# Changing a minibinder against a methyltransferase domain

The target is a methyltransferase type 11 domain-containing protein from the Parcubacteria group.

Target sequence: MKGTVMERTDGRFLEWLKSIVPLKDKSVLEIGCGDGSRSAELAERCGILTAIDPDAEKIAHAKKQGITNARFKQGKAEELDFEDSSFDVVIFSLSLHHVPLHGMVRAIKEAIRVVKPDGFVVFLEPGTVGSFFEAEIRFDACDGDERAAKWQAHLAIMGNRRLFLIREFRDEVVFRFDSTADFIDTMQPHTHLEELHEFLLKRKNTLRAERWFGIFLVEKR

Starting binder: MDEEIAKFINKIAEFYFDVHEVVEESKNVDEAIEYFKEVKEEIKKMKEELLDKNPEKREEYKEIFKEFYSAFVGSIDKLLDEKIKELK

Backbone model:
């Protein structure tokens, strides 16, 4: 398992997004698609999906899904190979906090450039609250301590004078492990291993992670 | 995180955006560094004002500030390093 854990609670992101942002027959850019795990559901809801990730191997895997109205390309958020005002919706799919720290503002500038004037820029980001994140930090597990990257993403989003927040939403993802061994195999912890069993037992082998969703209008210049 | 500290962080986010733009557009790294120094001094002043107004939350707010401020400075420092290499 490449740091991916089982999601038990709905990612109602797409249903919530659809209820606010018109997607039908629209052109959507997904930034940070990975191997396309969320792309099929998004493509079902829009006209054409364009999806990028910097990892060529993940893009190759995503293409094998055969989604007829999806185009998968290798690319990085800081330098989008698309024309100005090409997309109705641009979505950062759990991806901005993984952009290099000094490049996040550039990535948002590029999203603003390629989105249409009446379009939307949308962020799906991890929150800071939850026992899943506590475990990542305490045990140096999975993605480890991402607090700096999460703060930087927050600063880059909320400080941008060309983004105007119109809706936000928080939900919770639940990660269930069959055992401490399952956690070790899945999350690859490196520190404080003697505490791990008791940590999980107290939480019934269930860890929780907040997510944040923000929908923005843009001011183009 | 309560509303007061959240409002403070969002104000700091505006400064972050401004410094980022100044560094990106700079033709003179020394001017960008001096601007960044001025912003850091203003942020320190604003932090002390926030802490003084909220003595019961002083330690909580200091912990939060330490984290986001470290991210702020670390990002701008890397951006400045990149600009220095570009202009050499």
């Amino acid at each position: 398992m490449k740091g991916t854990v089982m999601e038990r609670t709905d990612g109602r992101f797409l249903e919530w997004l659809k209820s606010i942002v018109p997607l039908k027959d629209k052109s959507v850019l997904e930034i940070g698609c990975g191997d396309g795990s969320r792309s099929a559901e998004l493509a079902e809801r829009c006209g054409i999906l364009t999806a990028i990730d910097p990892d060529a191997e993940k893009i190759a895997h995503a293409k094998k899904q055969g989604i007829t109205n999806a185009r998968f390309k290798q690319g990085k958020a800081e330098e989008l190979d698309f024309e100005d005002s090409s997309f109705d919706v641009v979505i950062f799919s759990l991806s901005l906090h993984h952009v290099p720290l000094h490049g996040m503002v550039r990535a948002i500038k590029e999203a603003i450039r390629v989105v249409k004037p009446d379009g939307f820029v949308v962020f799906l980001e991890p929150g800071t609250v939850g026992s899943f994140f506590e475990a990542e930090i305490r045990f140096d597990a999975c993605d480890g301590d991402e607090r700096a990257a999460k703060w930087q993403a927050h600063l880059a989003i909320m400080g941008n004078r060309r983004l105007f927040l119109i809706r936000e939403f928080r939900d919770e993802v639940v990660f269930r492990f069959d055992s401490t061994a399952d956690f070790i195999d899945t999350m690859q912890p490196h520190t404080h291993l003697e505490e791990l069993h008791e940590f999980l037992l107290k939480r019934k082998n269930t860890l929780r992670a907040e997510r944040w969703f923000g929908i923005f209008l843009v001011e183009k210049r | 995180m309560d509303e007061e500290i959240a409002k403070f962080i969002n104000k700091i986010a505006e400064f972050y955006f401004d410094v980022h733009e100044v560094v990106e557009e700079s033709k003179n790294v020394d001017e960008a560094i001096e601007y960044f120094k001025e912003v850091k001094e203003e942020i320190k002043k604003m932090k002390e004002e926030l802490l003084d107004k909220n003595p019961e939350k002083r330690e909580e707010y200091k912990e939060i500030f330490k984290e986001f401020y470290s991210a702020f400075v670390g990002s701008i420092d890397k951006l400045l390093d990149e600009k220095i290499k570009e202009l050499k």

Every structure and outcome here comes from computation, and no affinity has been measured.

Mutant 1. Assessed with Phe17Tyr and Phe68Tyr, the binder is predicted to perform about like the starting design, which remains our reference. Both new hydroxyls find partners. Tyr17, on the binder's first helix, keeps its packing against the target's Val105, Gly159 and Asn160, trades Arg161 for Ala156, and hydrogen-bonds to Asn160 and the Ala156 backbone. Tyr68, on the third helix, stays on the target's Trp151, reaches His154 and Leu155, and hydrogen-bonds to His154. Binder Ala71 also gains packing. However, the binder's Ile9 leaves Trp151, its Asn10 loses a hydrogen bond to His154, and its Tyr16 leaves Leu155, so gains and losses may simply cancel.

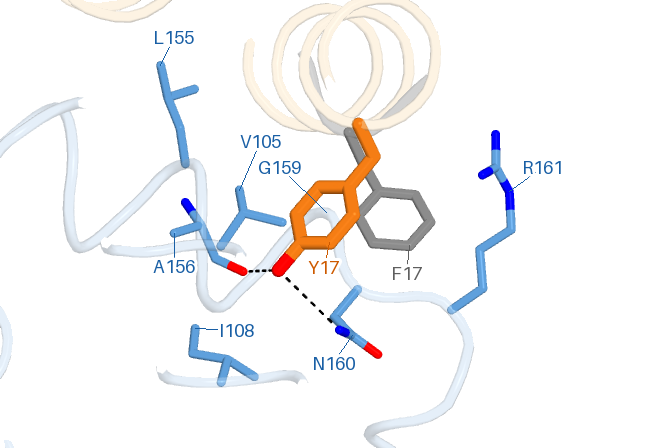
Phe17Tyr near target Val105, Ala156, Gly159 and Asn160, with the old side chain in gray, the new one in orange and target residues in blue. These views use one predicted model apiece and draw its polar contacts as dashes; the discussion ignores those that don't recur across predictions.

Mutant 2. Our model suggests that Tyr16Leu greatly hinders recognition of the target. Tyr16, on the first helix, lies against the target's Val105, Gln152 and Leu155 and hydrogen-bonds to Gln152. Leucine holds on to Val105 and Leu155 and adds Leu101, but gives up Gln152. The whole binder also shifts, and its Ile9, Asn10 and Ala13 lose contact with Trp151, His154 and Met158, respectively. I suspect that, with these neighbors, the smaller side chain leaves the helix poorly seated.

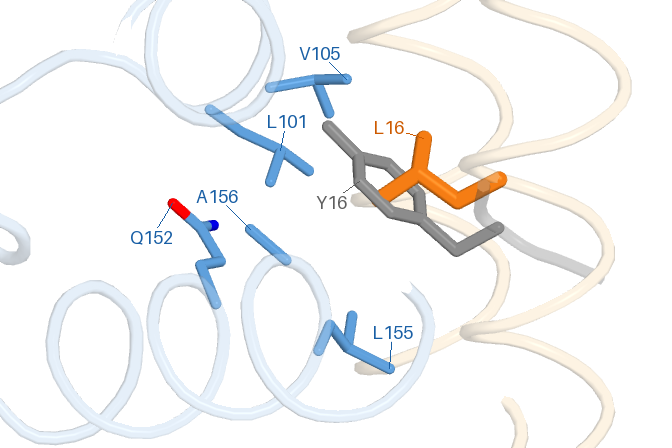
Tyr16Leu with target Leu101, Val105, Gln152 and Leu155.

Mutant 3. With Ala13Gly and Phe17Tyr, predicted binding surpasses that of the reference. Ala13 packs against the target's Leu155 and Met158, whereas glycine only grazes Leu155 and Gly159. Tyr17 again bonds to Asn160 and the Ala156 backbone. Nearby, binder Ile12 now meets Leu155, and binder Glu14 meets Gly159 and Arg161. The Ile9 and Asn10 contacts with Trp151 and His154 go, as does a salt bridge from binder Glu21 to target Lys109. Glycine usually costs a helix some stability, but removing the methyl may let this one settle closer while the tyrosine anchors it. Neither change is tested alone, so the credit belongs to the pair. Both are carried forward in the new reference.

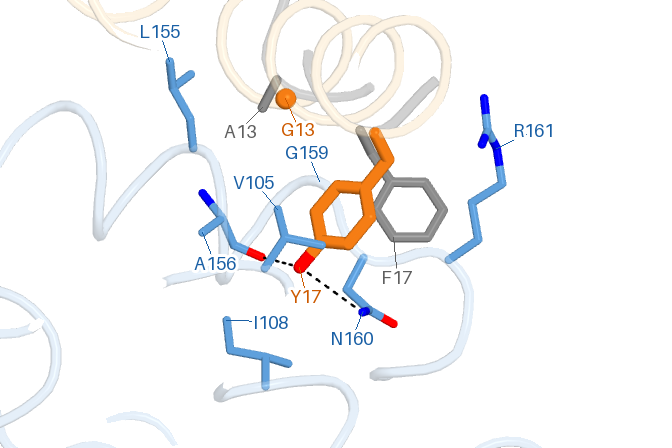
Ala13Gly and Phe17Tyr with target Leu155, Ala156, Gly159 and Asn160.

Mutant 4. Per the model, Ala71His with Leu79Ile probably impairs recognition severely. Both sit on the third helix, where in the reference Ala71 rests on the target's Trp151 and Leu79 on His102. The mutant has no reliable placement on the target, so there are no new contacts to read. Histidine may be too large for the alanine's space, or the β-branched isoleucine may suit the helix less well; we cannot separate the two.

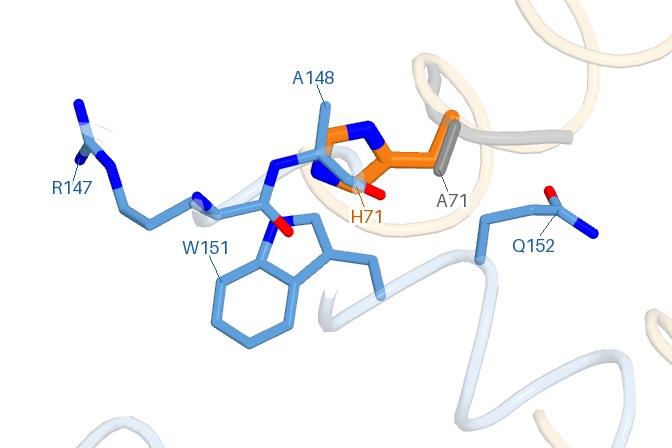
Ala71His, laid onto the reference pose, with target Arg147, Ala148, Trp151 and Gln152.

Mutant 5. Swapping in Asn10Ala and Glu14Ala is expected to leave a much weaker binder. In the reference, Asn10 packs on the target's Met158, while Glu14 lies against Gly159 and Arg161 and forms a salt bridge with the arginine. The alanines hardly reach these residues. Binder Ile9 and Ile64 pick up Trp151, while Phe68 loses His154. Losing the charge pair is an appealing explanation, though the loss of Asn10's packing could matter too.

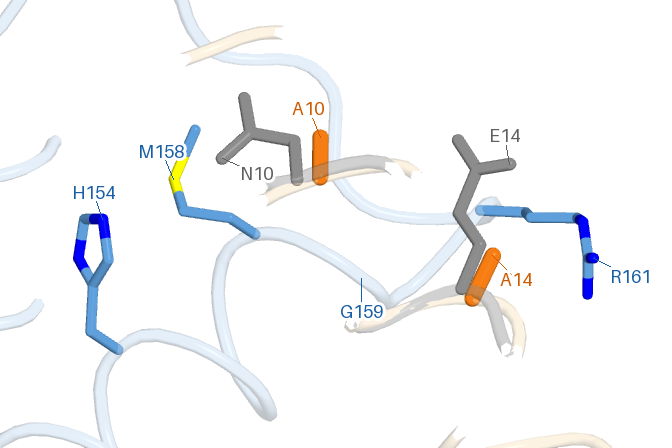
Asn10Ala and Glu14Ala with target Met158, Gly159 and Arg161.

Mutant 6. Assessed with Gly74Lys, the binder is predicted to underperform the reference. Gly74, on the third helix, has no consistent target contact, and the lysine merely brushes the target's Leu101 and Ala148. Binder Ala71 gains Ala148 and Ile9 gains Trp151, but Phe68 again loses His154. The long, charged side chain finds no acidic partner and may slightly disturb the way the helix sits.

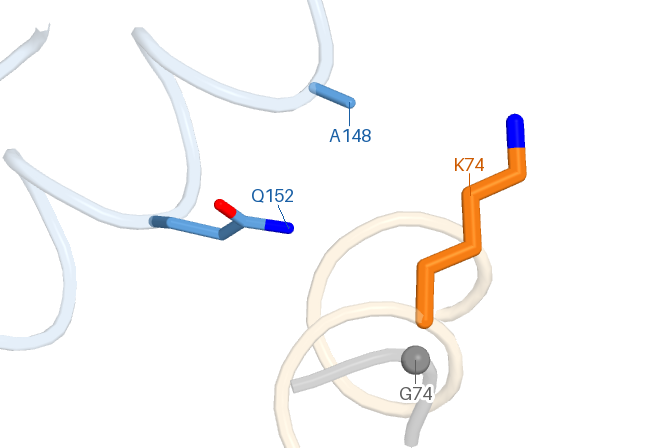
Gly74Lys with target Ala148 and Gln152.

Mutant 7. Our model suggests that Gly13Trp with Glu14Trp strongly hinders recognition. No dependable binding arrangement emerges. Gly13 faces the target's Leu155 and Gly159, where an indole probably has no room, and replacing Glu14 removes the acid that pairs with Arg161. Either could be enough to unseat the first helix.

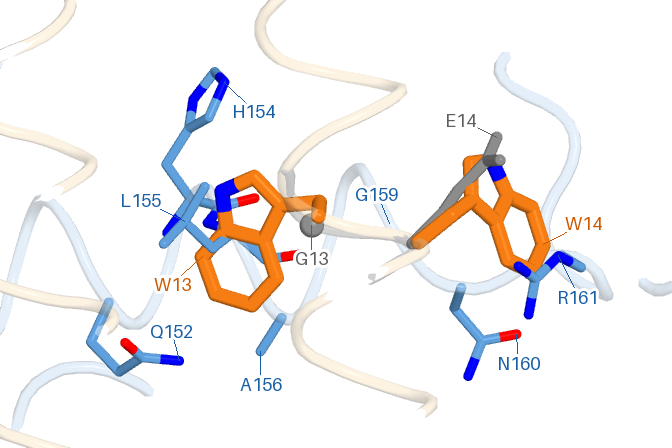
Gly13Trp and Glu14Trp, laid onto the reference pose, with target Leu155, Gly159 and Arg161.

Mutant 8. For the Glu67Asp mutant, computed binding trails the reference by a wide margin. This third-helix position packs on the target's Trp151 both before and after, so the local contact explains little. The differences lie elsewhere: binder Ile12 loses Leu155, Phe68 loses both His154 and Leu155, and Ile9 and Ile64 gain Trp151. Aspartate keeps the charge but is shorter and less favorable in a helix, which might alter the packing around the tryptophan.

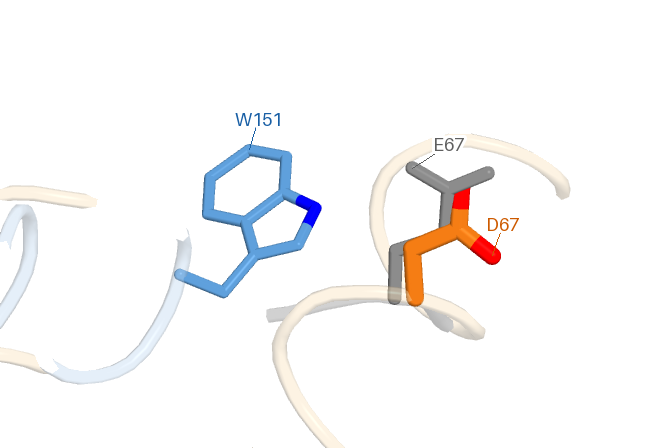
Glu67Asp with target Trp151.

Mutant 9. Per the model, Asn10Arg with Tyr16Phe probably impairs recognition. Arg10 exchanges the asparagine's packing on target Met158 for a hydrogen bond to that residue's backbone. In the current reference, Tyr16 bonds to the target's Leu101 backbone and packs on Val105 and Gln152; phenylalanine retains only Val105. Binder Ser75 gains a hydrogen bond to Gln152, but Glu14 loses its salt bridge to Arg161. The new arginine, one turn from Glu14, might compete for that acid, though neither change can be singled out.

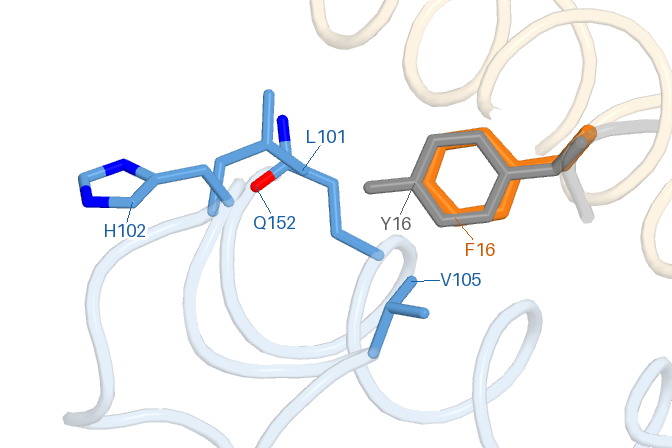
Tyr16Phe with target Leu101, Val105 and Gln152.

Mutant 10. Swapping in Tyr16His and His20Val should, by prediction, give a far weaker binder. The model cannot settle on a complex. Tyr16 and His20 are a turn apart on the first helix and both cover the target's Val105. A more polar ring at 16 and a short, branched residue at 20 may together leave that hydrophobic spot poorly covered.

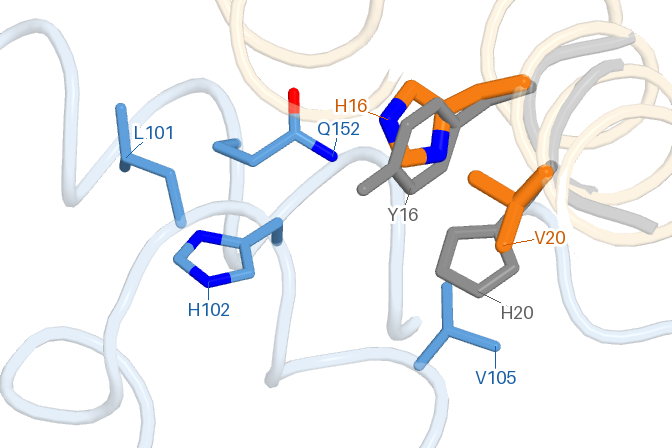
Tyr16His and His20Val, laid onto the reference pose, with target Leu101, His102, Val105 and Gln152.

Mutant 11. Assessed with Glu67Phe, the binder falls far below the reference in the prediction. The ring keeps the glutamate's contact with target Trp151 and adds Arg147, which looks attractive. Yet binder Phe68 loses His154 as Ile9 and Ile64 move onto Trp151, much as with aspartate. Since one replacement keeps the charge and the other removes it, charge alone cannot explain both. Glutamate's length and flexibility may be what fits here.

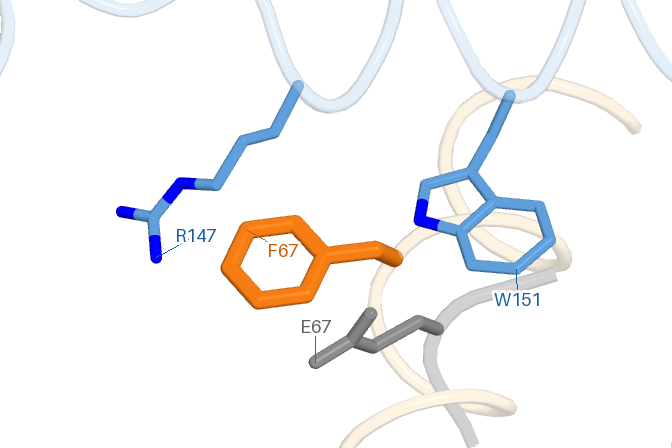
Glu67Phe with target Arg147 and Trp151.

Mutant 12. Our model suggests that Tyr17Arg badly hinders recognition. It yields no trustworthy docking. Tyr17 fills a site formed by the target's Val105, Ala156, Gly159 and Asn160, packing with its ring and hydrogen-bonding with its hydroxyl. Arginine lacks that shape and brings a positive charge toward the target's Arg161. As this is a single change, it is good evidence that position 17 is an anchor.

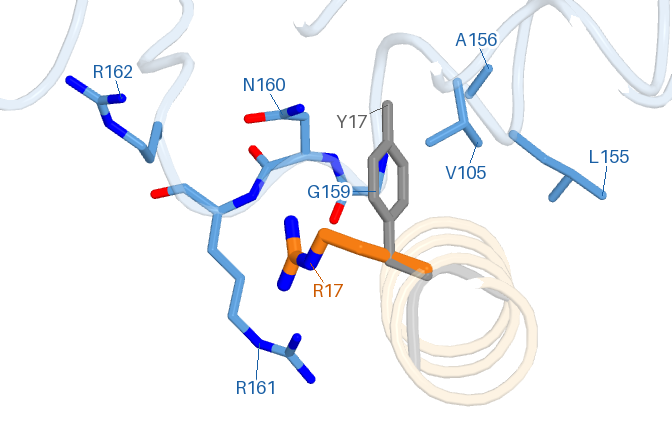
Tyr17Arg, laid onto the reference pose, with target Val105, Ala156, Gly159, Asn160 and Arg161.

Mutant 13. With Asp18Arg and His20Met, modelled binding trails the reference badly. Here too the binder finds no convincing position. Asp18, on the first helix, forms a salt bridge with the target's Arg161, so reversing its charge plausibly turns attraction into repulsion. Methionine also replaces the histidine ring on target Val105, and its share of the damage is unknown.

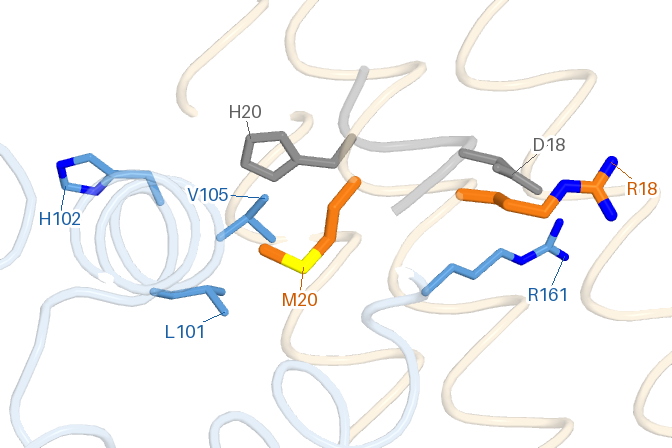
Asp18Arg and His20Met with target His102, Val105 and Arg161.

Mutant 14. Per the model, Asn10Phe with Tyr17Met probably impairs recognition greatly. The placement is too uncertain to assign contacts. Methionine is hydrophobic but supplies neither the flat ring of Tyr17 nor its bonds to target Ala156 and Asn160. That fits the arginine result, although phenylalanine may also be too bulky where Asn10 meets target Met158.

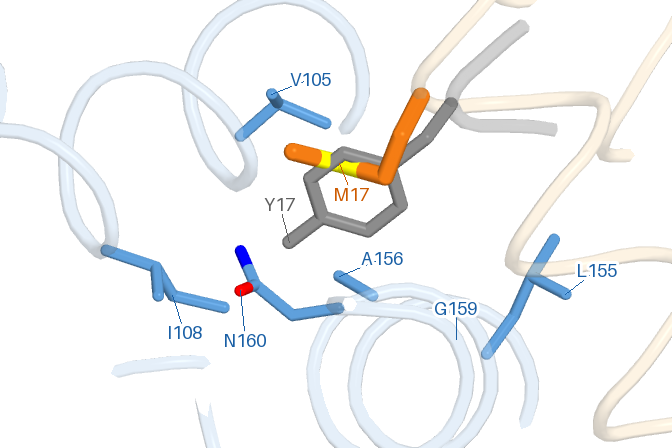
Tyr17Met with target Val105, Ala156, Gly159 and Asn160.

Mutant 15. Swapping in Tyr16Leu is predicted to make a stronger binder than the reference, and the change is kept. Leucine gives up the tyrosine's bond to the target's Leu101 backbone and its packing on Gln152. It keeps Val105 and adds Leu155 and Ala156, a well-matched aliphatic patch, while binder Ser75 gains a hydrogen bond to Gln152. This same change fares very poorly in mutant 2, and the only sequence differences are Gly13 and Tyr17. Presumably they hold the helix where leucine can reach the patch. The phenylalanine of mutant 9 also comes with the Ser75 bond but lacks this extra packing.

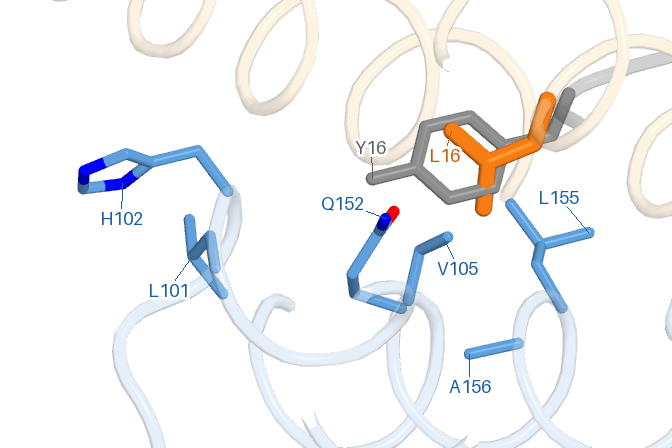
Tyr16Leu with target Val105, Gln152, Leu155 and Ala156.

Mutant 15 is the best design overall. It carries Ala13Gly, Tyr16Leu and Phe17Tyr, has a confidently modelled interface, and is predicted to be far better than the start.

Final binder: MDEEIAKFINKIGEFLYDVHEVVEESKNVDEAIEYFKEVKEEIKKMKEELLDKNPEKREEYKEIFKEFYSAFVGSIDKLLDEKIKELK

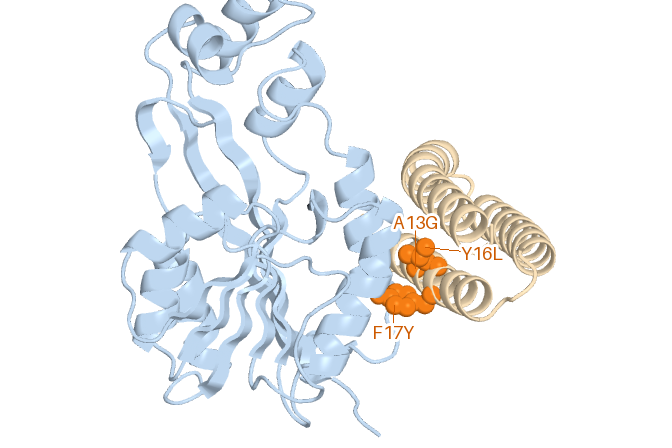
The whole final complex, with the target in pale blue, the binder in pale orange and the side chains that differ from the start as orange spheres.

So what does this target want? On the binder's first helix, the predictions favor a tyrosine at 17, packed between the target's Val105 and Gly159 and hydrogen-bonded to Asn160 and the Ala156 backbone. They favor glycine at 13 alongside it and, with that pair in place, leucine at 16 against Val105, Leu155 and Ala156. Binder Ile12 and His20 extend the cover over Leu155 and Val105. Acids at 14 and 18 pair with the target's Arg161, and binder Glu24 pairs with Lys109. Binder Lys11 sits near Arg161, a possible repulsion that remains untested.

On the third helix, the predictions favor keeping Glu67, Phe68 and a small residue at 71 around the target's Trp151, with Phe68 also reaching His154 and Leu155. Binder Ser75 bonds to Gln152, and Lys78, Leu79 and Glu82 pack on His102.

The predictions argue against replacing Tyr17 with arginine, altering Glu67 to aspartate or phenylalanine, and putting lysine at 74. Less certainly, since these changes come in pairs, they disfavor bulk at 13 or 71, replacing Asn10 or His20, and removing the acids facing Arg161. Above all, they favor judging a side chain together with its neighbors, as the two outcomes for leucine at 16 show.